# Substitutions in an antibody Fv against SH3 domain-binding glutamic acid-rich-like protein

The target was the mammalian SH3 domain-binding glutamic acid-rich-like protein. Its site combined an exposed hydrophobic patch, a charged helix and a proline-rich loop.

Target sequence: MVVHVFTSSSSGFVTIKKKQQDVVRFLEANKMKSEEVDIMMSEEQRQWMYKNIPPEKGPVQGNPLPPQIFNRDRYCEDYDSFFESKESNTVFSFLGLKSQLASKEEP

Starting Fv: VH: QVQLVQSGAEVKKPGASVKVSCKASGYTFTDYVMNWVRQAPGQGLEWMGNIYILHGYINYNEKFKNRVTMTRDTSTSTVYMELSSLRSEDTAVYYCARVDDSVLDYWGQGTLVTVSS VL: DIVMTQSPDSLAVSLGERATINCKSSQSLYDSFEGKNFVTWYQQKPGQPPKLLIYWASTRASGVPDRFSGSGSGTDFTLTISSLQAEDVAVYYCQNGLDETVTFGGGTKVEIK

Predicted structure:
């Protein structure tokens, strides 16, 4: 299971860079297997990101901004949702990892 | 060399719309975010919003969100800002400005829009 | 929104004298990830667009004379012109660069006394 973080290396606002770093650092600190996908390096992967976010979760105008978080083909949502999941202590369920689904065998 | 060249001055009546263009050259257009800033006569700078060129994603200043439309044409490296339902207080010079690393590093020459009866 | 408050509104300085412009933000503009204060200064001469002067609180943009310097941190920032020249007559603006909502100070008009 690999979490994919779609990021952008393009110039812009520092807030985008901070959001991307916050996600990546959290995954690294918790030793979660992850891969960064720089959408500036691949038109194909950028278009895949746009297509694989449900329309109701995208912006009213234009296409979604990075960072965007996927577990394989499952959309985990954007930074704001990721941040909220950390605040509510539900981040493992948010990422589709063991904390919420793990113990089917235990209880 | 980075250049931002804007369309010419406009004179409009109240209730009309105006569309200002900003043509970029000297850099990779899609790598950057374009901002719109206006300045009424004798007044300070007022941010109107921006557009992420690659994504087409737009941030609006809430003050303008129902009257402003921002678009881009990547084939001509041009950004457009359209302001509708013009009022006399919309008389201003309108600037496009590129942002890089949170810095508005290059500005267009400005477009004077005059709204008068 | 982060409010940027400039003082004074106008300033008259004799040629060759020091001009000092203050800018205060409603929140800290220091970013620990980048290790920088995200405040930017612009110069606007009559009839011209604003021109980038100082970024990251203290870094001069290319071609900006050494007499211009920026200082400060957190919420309090200063633009200094060490020896005012005639061509420095302009309005100066500070800008919040920390978030995506761009906000400017009200401007400081610098004139020759």
């Amino acid at each position: 299971m690999v979490v994919h973080v779609f990021t952008s290396s393009s110039s812009g606002f520092v807030t985008i860079k901070k959001k991307q770093q916050d996600v990546v650092r959290f995954l690294e600190a918790n030793k979660m297997k992850s891969e960064e996908v720089d959408i500036m390096m691949s038109e194909e992967q950028r278009q895949w990101m746009y297509k694989n976010i449900p329309p109701e979760k995208g912006p009213v105008q234009g296409n979604p901004l990075p960072p965007q978080i996927f577990n394989r083909d499952r959309y985990c949502e954007d930074y704001d949702s990721f941040f909220e999941s950390k605040e509510s202590n539900t981040v493992f369920s948010f990422l589709g990892l063991k904390s919420q689904l793990a113990s089917k065998e235990e209880p | 060399q980075v250049q931002l060249v804007q369309s010419g001055a406009e004179v409009k009546k109240p209730g009309a719309s105006v569309k200002v263009s900003c043509k970029a050259s000297g850099y990779t257009f899609t790598d950057y975010v374009m901002n719109w800033v206006r300045q009424a006569p004798g007044q300070g700078l007022e941010w109107m919003g921006n557009i992420y060129i690659l994504h087409g994603y737009i941030n609006y200043n809430e003050k303008f969100k129902n009257r402003v439309t921002m678009t881009r044409d990547t084939s001509t490296s041009t950004v457009y800002m359209e302001l509708s339902s013009l009022r006399s207080e919309d008389t201003a010079v309108y600037y496009c400005a590129r942002v890089d690393d949170s810095v508005l590093d290059y500005w267009g020459q400005g477009t004077l829009v005059t709204v008068s009866s | 929104d982060i409010v940027m408050t400039q003082s004074p509104d106008s300033l008259a300085v004799s040629l060759g004298e020091r001009a000092t412009i203050n800018c205060k933000s409603s929140q800290s503009l220091y970013d620990s990830f980048e290790g920088k204060n995200f405040v930017t200064w612009y110069q606007q001469k009559p009839g011209q667009p604003p021109k980038l002067l100082i970024y990251w609180a203290s870094t001069r943009a290319s071609g900006v004379p050494d007499r211009f310097s920026g200082s400060g941190s957190g919420t309090d920032f200063t633009l200094t012109i060490s020896s005012l020249q005639a061509e420095d007559v302009a309005v100066y603006y500070c800008q919040n660069g920390l978030d995506e909502t761009v906000t400017f100070g009200g401007g400081t008009k610098v004139e020759i006394k």

The patch centred on Phe13, Val14 and Ile16, the helix carried Lys17, Lys18, Lys19 and Arg25, and the loop ran from Pro59 to Pro66. Met40, Arg46 and Tyr50 also lined the site. Binder residues are marked VH or VL and numbered sequentially along each chain; unmarked residues are the target's. All structures and outcomes were computed, not measured, and real binding may differ.

## 1. VH D101E

VH D101E left predicted affinity about level with the start, which remained the running best. This CDR-H3 residue kept its backbone hydrogen bond to Gly12 but lost its salt bridge to Lys17, while VH Tyr52 gained contact with Phe13.

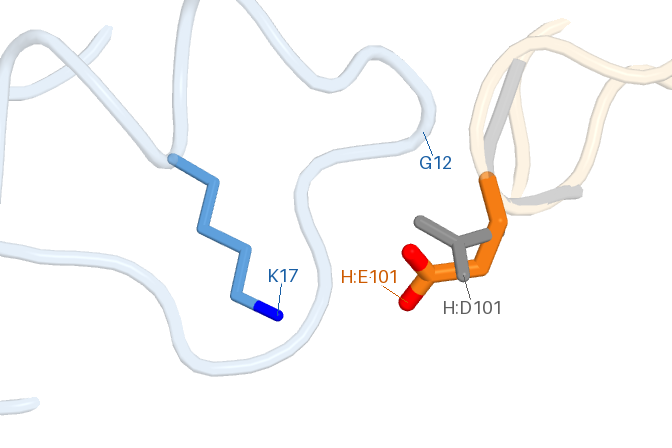
VH D101E near Gly12 and Lys17, with the old side chain gray, the new one orange and target residues blue. Only one of the repeated predictions is pictured each time, with dashes for its possible hydrogen bonds; the text counts only contacts that most of the models share.

## 2. VH G56N

Predicted affinity rose with VH G56N, making this mutant the running best. The CDR-H2 glycine had grazed Gln61 and Gly62; asparagine also brushed Asn63, and VH Tyr52 met Phe13. These small changes did not clearly explain the gain.

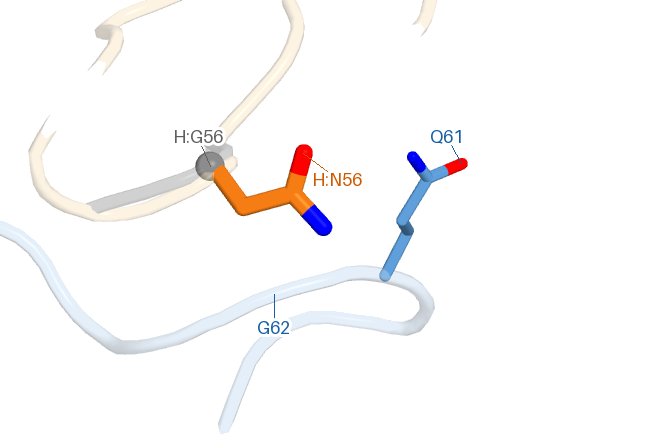
VH G56N beside Gln61 and Gly62.

## 3. VH D101E / VL G97D

With VH D101E / VL G97D, predicted affinity fell sharply, and no reliable pose emerged. VH D101E alone had been neutral, casting suspicion on the CDR-L3 substitution, which may have forced bulk and charge against hydrophobic Val14.

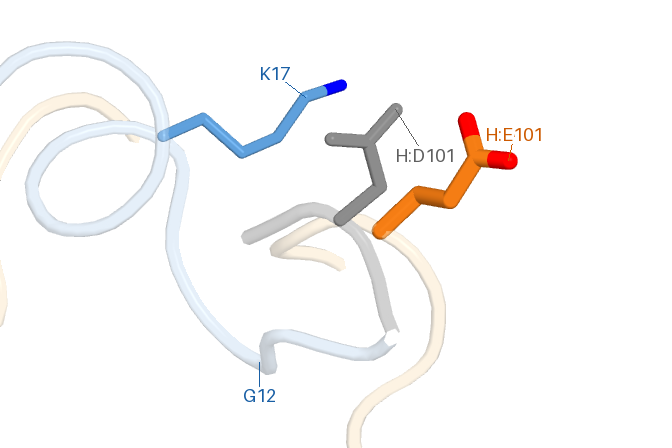
VH D101E laid onto the earlier design's pose, with Gly12 and Lys17.

## 4. VH V33A/D101E

Predicted affinity fell for VH V33A/D101E. The CDR-H1 valine had lightly touched Gly12 and Phe13, whereas alanine made no lasting contact. VH Asp31 lost its bond to Ser10, and VH Tyr52 left Phe13. VH Glu101, tolerated earlier, still held Gly12, so alanine was the likelier cause.

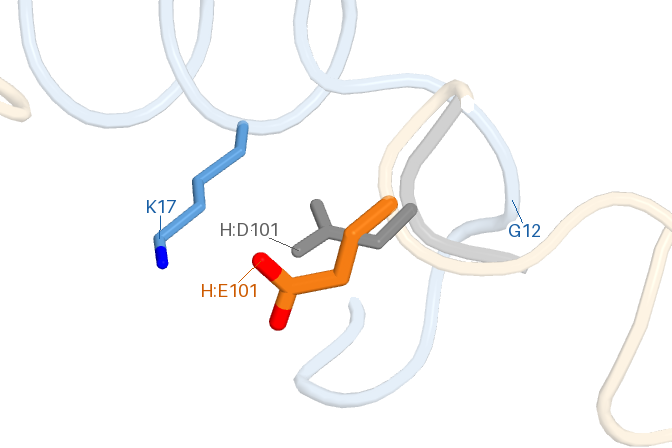
VH D101E with Gly12 and Lys17.

## 5. VL D99Y/V102I

The CDR-L3 mutant VL D99Y/V102I showed a fall in predicted affinity. Tyrosine skimmed Phe13 and Thr15 as aspartate had, and isoleucine lay against Phe13 like valine. Both side chains were larger, but the contacts did not explain the loss.

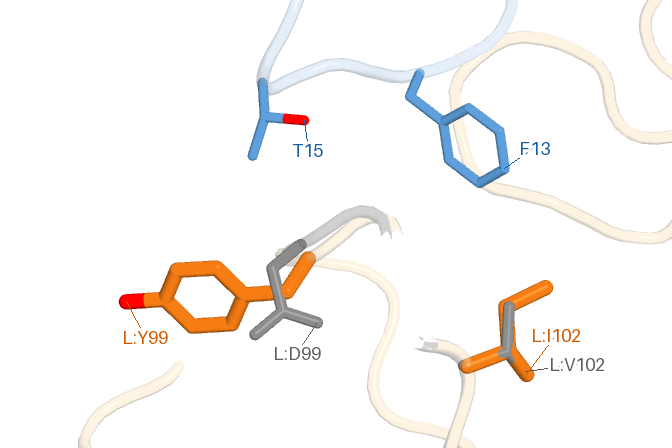
VL D99Y/V102I near Phe13 and Thr15.

## 6. VH L54E / VL L98H

VH L54E / VL L98H brought a steep fall in predicted affinity and left the pose uncertain. The VH leucine had rested on Met40 and Arg46, and the VL leucine had grazed Val14 and Thr15. Polar replacements may have suited these surfaces poorly, though neither was tested alone.

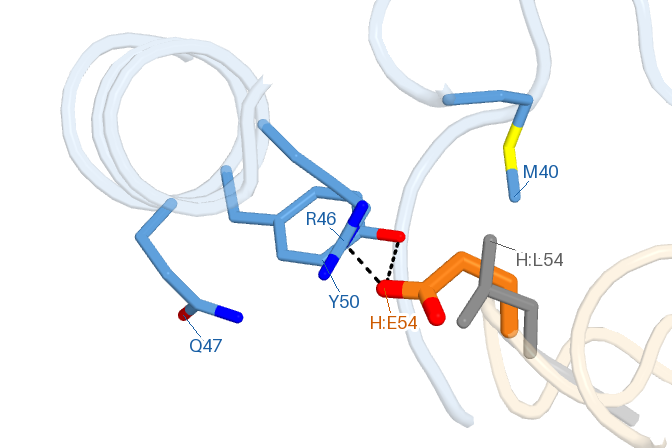
VH L54E with Met40, Arg46, Gln47 and Tyr50.

## 7. VH D31K / VL D99Q

VH D31K / VL D99Q became the running best as predicted affinity rose. In CDR-H1, lysine stayed against Met40 but lost the backbone bond to Ser10. VL Gln99 remained at the fringe of Phe13 and Thr15, and VL Asp31 lost packing against Lys18. Two negative charges were gone, but no new contact accounted for the rise.

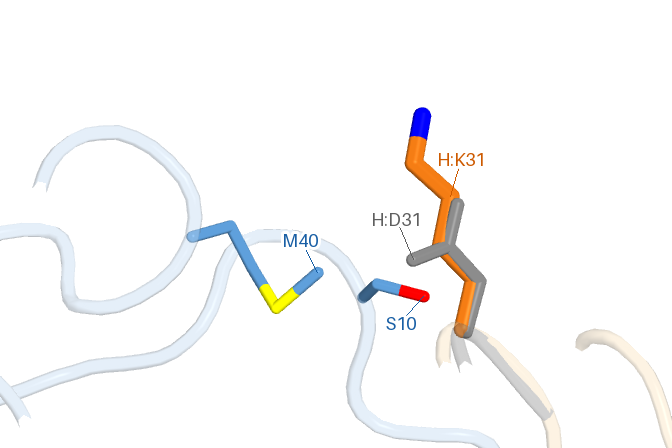
VH D31K beside Ser10 and Met40.

## 8. VH Y52S/V99Y

Predicted affinity fell far with VH Y52S/V99Y. Serine gave up the ring's contact with Leu65 and only brushed Phe13. The new CDR-H3 tyrosine still met Phe13, but VL Val102 lost that residue and VL Glu100 lost Ile16. Moving bulk between loops probably spoiled the hydrophobic fit, despite new contacts with Gly12 and Ile39.

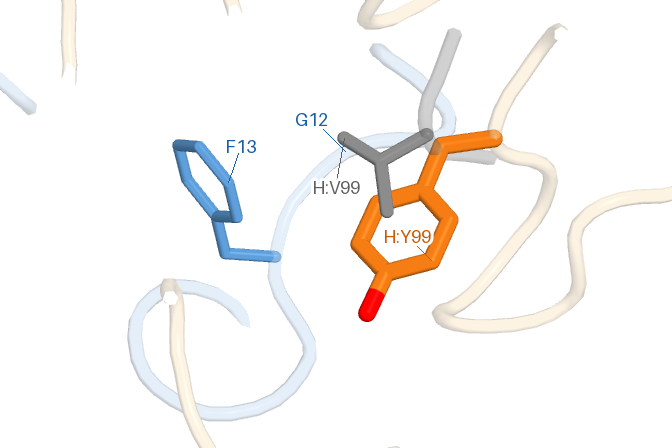
VH V99Y near Gly12 and Phe13.

## 9. VL F38T/Q99V

A large fall in predicted affinity followed VL F38T/Q99V. The CDR-L1 phenylalanine had covered Val14, which the smaller threonine scarcely reached, while VL Val99 stayed peripheral. VL Glu34 also lost Val14, and VL Glu100 lost its Thr15 bond and Ile16 contact. Removing the ring plausibly loosened this region.

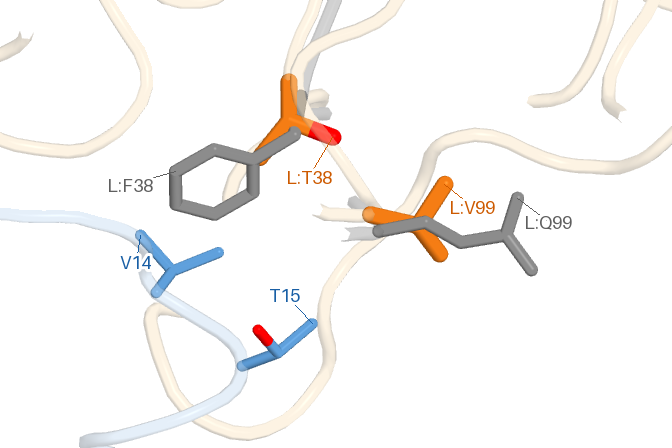
VL F38T/Q99V with Val14 and Thr15.

## 10. VH S102G / VL E100L

For VH S102G / VL E100L, predicted affinity fell heavily. Glycine kept the backbone bond to Gly12 but lost serine's Phe13 contact and hydrogen bond to the Val14 backbone. Leucine preserved packing against Phe13 and Ile16 but could not bond to Thr15. Either missing polar group may have mattered.

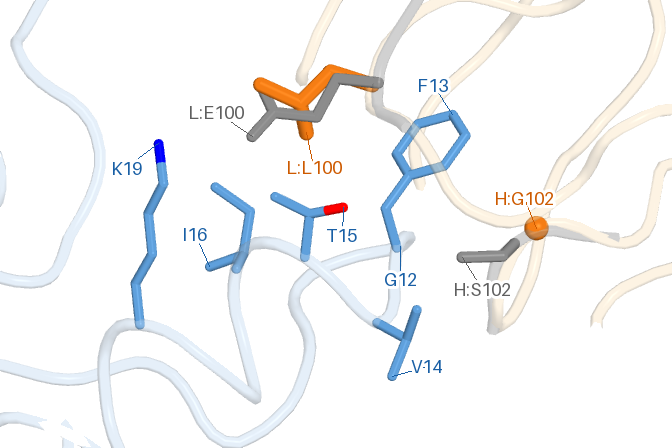
VH S102G / VL E100L with Gly12 through Ile16 and Lys19.

## 11. VH K31T / VL E100P

Predicted affinity fell steeply for VH K31T / VL E100P, which could not be placed reliably. Lysine had touched Met40, and glutamate had engaged Phe13, Thr15 and Ile16. Proline lacks glutamate's hydrogen-bonding group and may have bent CDR-L3, but its effect was not isolated.

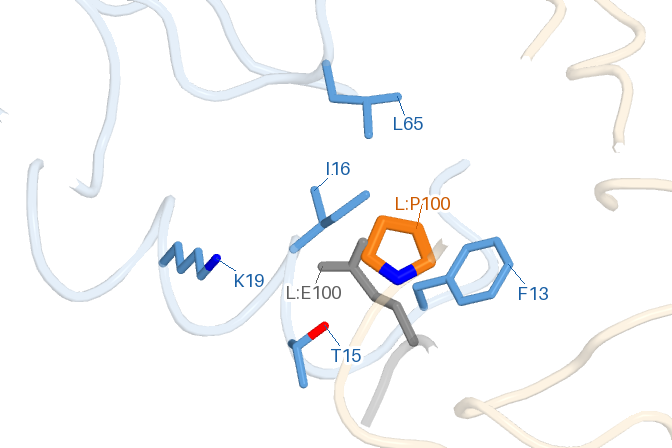
VL E100P with Phe13, Thr15, Ile16, Lys19 and Leu65.

## 12. VH L54I / VL Q99T

Predicted affinity held steady with VH L54I / VL Q99T, and neither substitution was kept. Isoleucine preserved the packing against Met40 and Arg46, as might suit a similar hydrophobic residue, and threonine remained marginal. Added hydrogen bonds from VH Asn56 and VH Met70 to Gln61 brought no evident benefit.

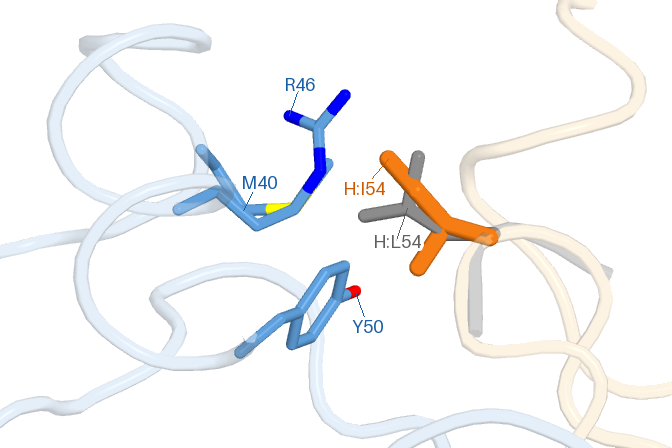
VH L54I among Met40, Arg46 and Tyr50.

## 13. VH S102Q / VL F33Y

VH S102Q / VL F33Y produced a fall in predicted affinity. Glutamine touched Val14 but lost serine's bond to its backbone. Tyrosine kept Lys18 while leaving Gln21 and Arg25. CDR-L3 also lost contacts with Phe13, Thr15 and Ile16, suggesting that added bulk had disturbed the fit.

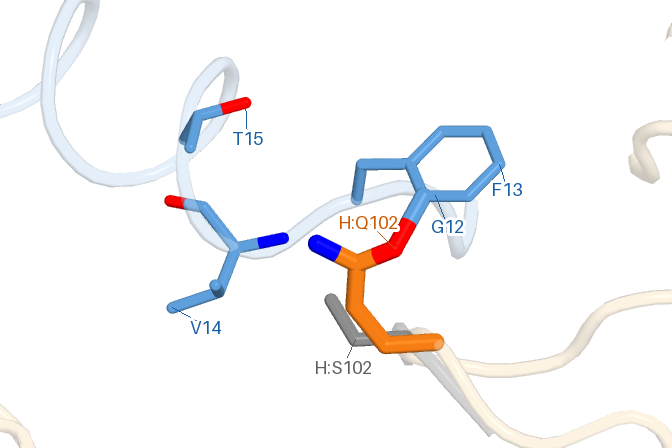
VH S102Q beside Gly12, Phe13, Val14 and Thr15.

## 14. VH Y57D/S102M

With VH Y57D/S102M, predicted affinity fell greatly and no dependable pose remained. Aspartate removed a CDR-H2 ring that had lain across Pro59 and Leu65, and methionine removed the hydroxyl bonded to the Val14 backbone. Either loss could have been responsible.

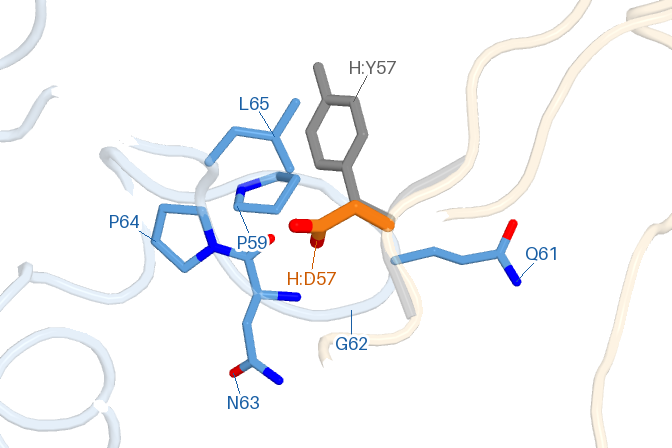
VH Y57D laid onto the earlier design's pose, with Pro59 and Gln61 through Leu65.

## 15. VH Y52F / VL F33D

Predicted affinity rose for VH Y52F / VL F33D, the new running best. Without its hydroxyl, the VH ring reached Phe13 and Ile16 as well as Leu65. In CDR-L1, aspartate replaced packing against Lys18, Gln21 and Arg25 with salt bridges to Lys18 and Arg25. Both seemed better matched to their surroundings, although VL Glu100 lost its Phe13 contact and Thr15 bond.

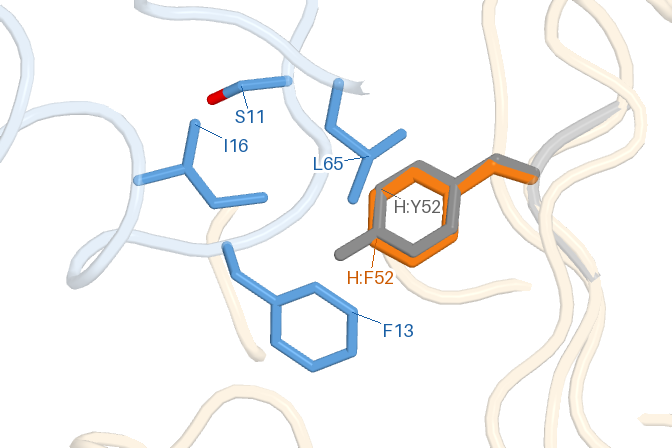
VH Y52F with Ser11, Phe13, Ile16 and Leu65.

## 16. VH I58V / VL D31I

VH I58V / VL D31I gave a rise in predicted affinity and was carried forward. Valine kept the Gln61 contact. VL Ile31 traded a salt bridge with Lys18 for hydrophobic contact with Val14, perhaps affordable because VL Asp33 already paired with that lysine. VL Glu100 regained Phe13 and its Thr15 bond, while VH His55 lost a bond to Asn63.

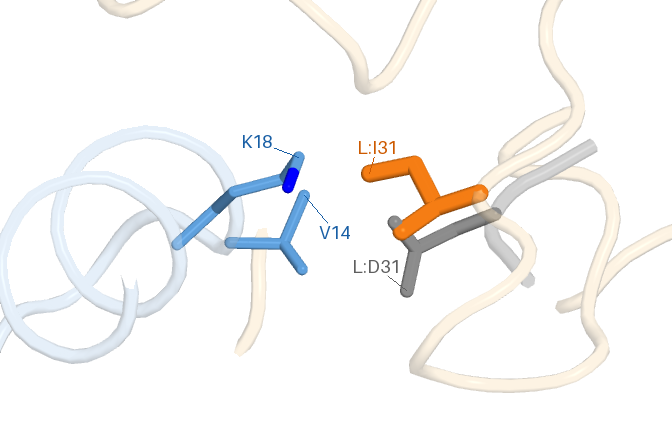
VL D31I near Val14 and Lys18.

## 17. VH Y57A/S102D

Predicted affinity fell sharply with VH Y57A/S102D. Alanine retained Leu65 but no longer reached Pro59. Aspartate kept the bonds to Gly12 and Val14, yet placed a charge against Phe13 and Val14, and VL Ile31 lost Val14. The missing ring, the awkward charge or both may have been costly.

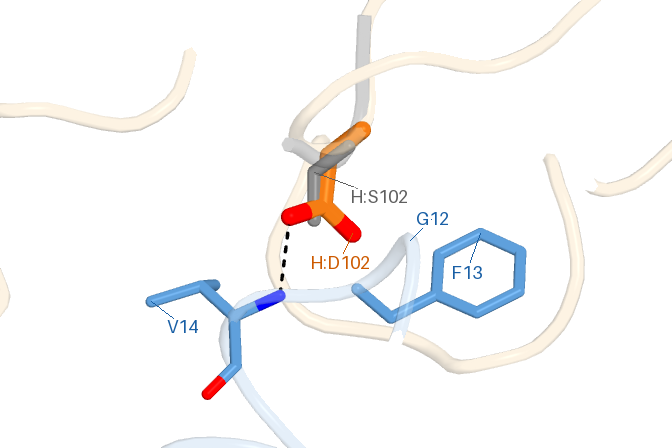
VH S102D beside Gly12, Phe13 and Val14.

## 18. VH F52Y

On the reversion VH F52Y, predicted affinity fell. Tyrosine kept Leu65 but lost Phe13 and Ile16, and VH Val33 also left Phe13. This single substitution isolated a preference for phenylalanine, probably because a hydroxyl fitted the hydrophobic cluster poorly.

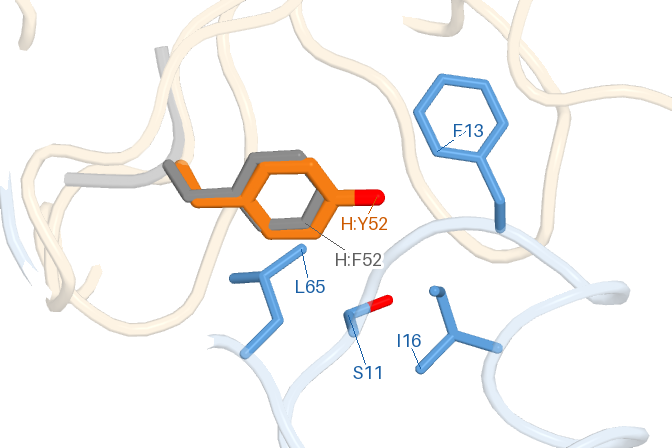
VH F52Y with Ser11, Phe13, Ile16 and Leu65.

## The final design

Mutant 16 was best overall, with predicted affinity far above the start and a confidently modelled interface. It carried VH D31K/Y52F/G56N/I58V and VL D31I/F33D/D99Q.

Final Fv: VH: QVQLVQSGAEVKKPGASVKVSCKASGYTFTKYVMNWVRQAPGQGLEWMGNIFILHNYVNYNEKFKNRVTMTRDTSTSTVYMELSSLRSEDTAVYYCARVDDSVLDYWGQGTLVTVSS VL: DIVMTQSPDSLAVSLGERATINCKSSQSLYISDEGKNFVTWYQQKPGQPPKLLIYWASTRASGVPDRFSGSGSGTDFTLTISSLQAEDVAVYYCQNGLQETVTFGGGTKVEIK

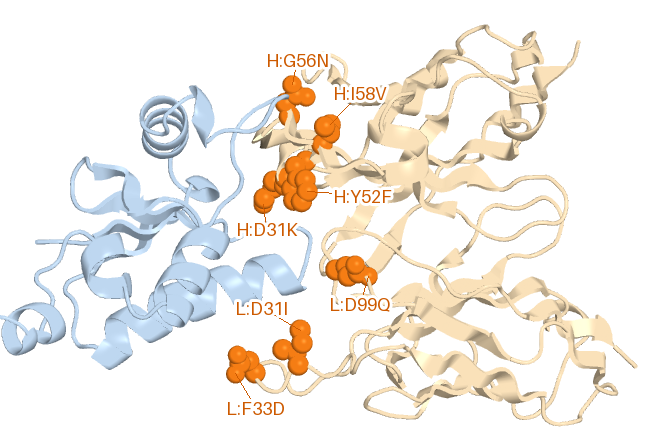
The final complex, with the target pale blue, the binder pale orange and side chains that differ from the start as orange spheres.

## What this target wants from a binder

The predictions favored hydrophobic cover for Phe13, Val14, Ile16 and Leu65, supplied by VH Phe52, Val33 and Val99 together with VL Ile31 and Phe38. In CDR-H2, the favored designs also had an aliphatic side chain at VH 54 for Met40 and Arg46, VH His55 bonded to Tyr50, VH Asn56 beside Gln61 and the VH Tyr57 ring over Pro59.

They held the patch's polar edge with small VH Ser102 at the Gly12 and Val14 backbone and VL Glu100 at Thr15 and Lys19. Acidic VL Asp33 and Glu34 faced Lys18, Arg25 and Lys17.

The predictions disfavored a hydroxyl on the VH 52 ring, and every mutant that replaced VH Ser102 or VL Glu100, removed the ring at VH 52, VH 57 or VL 38, or put an acid at VH 54 or VL 97. Apart from the hydroxyl, these cautions rest on paired substitutions, so the share of each position remains an inference.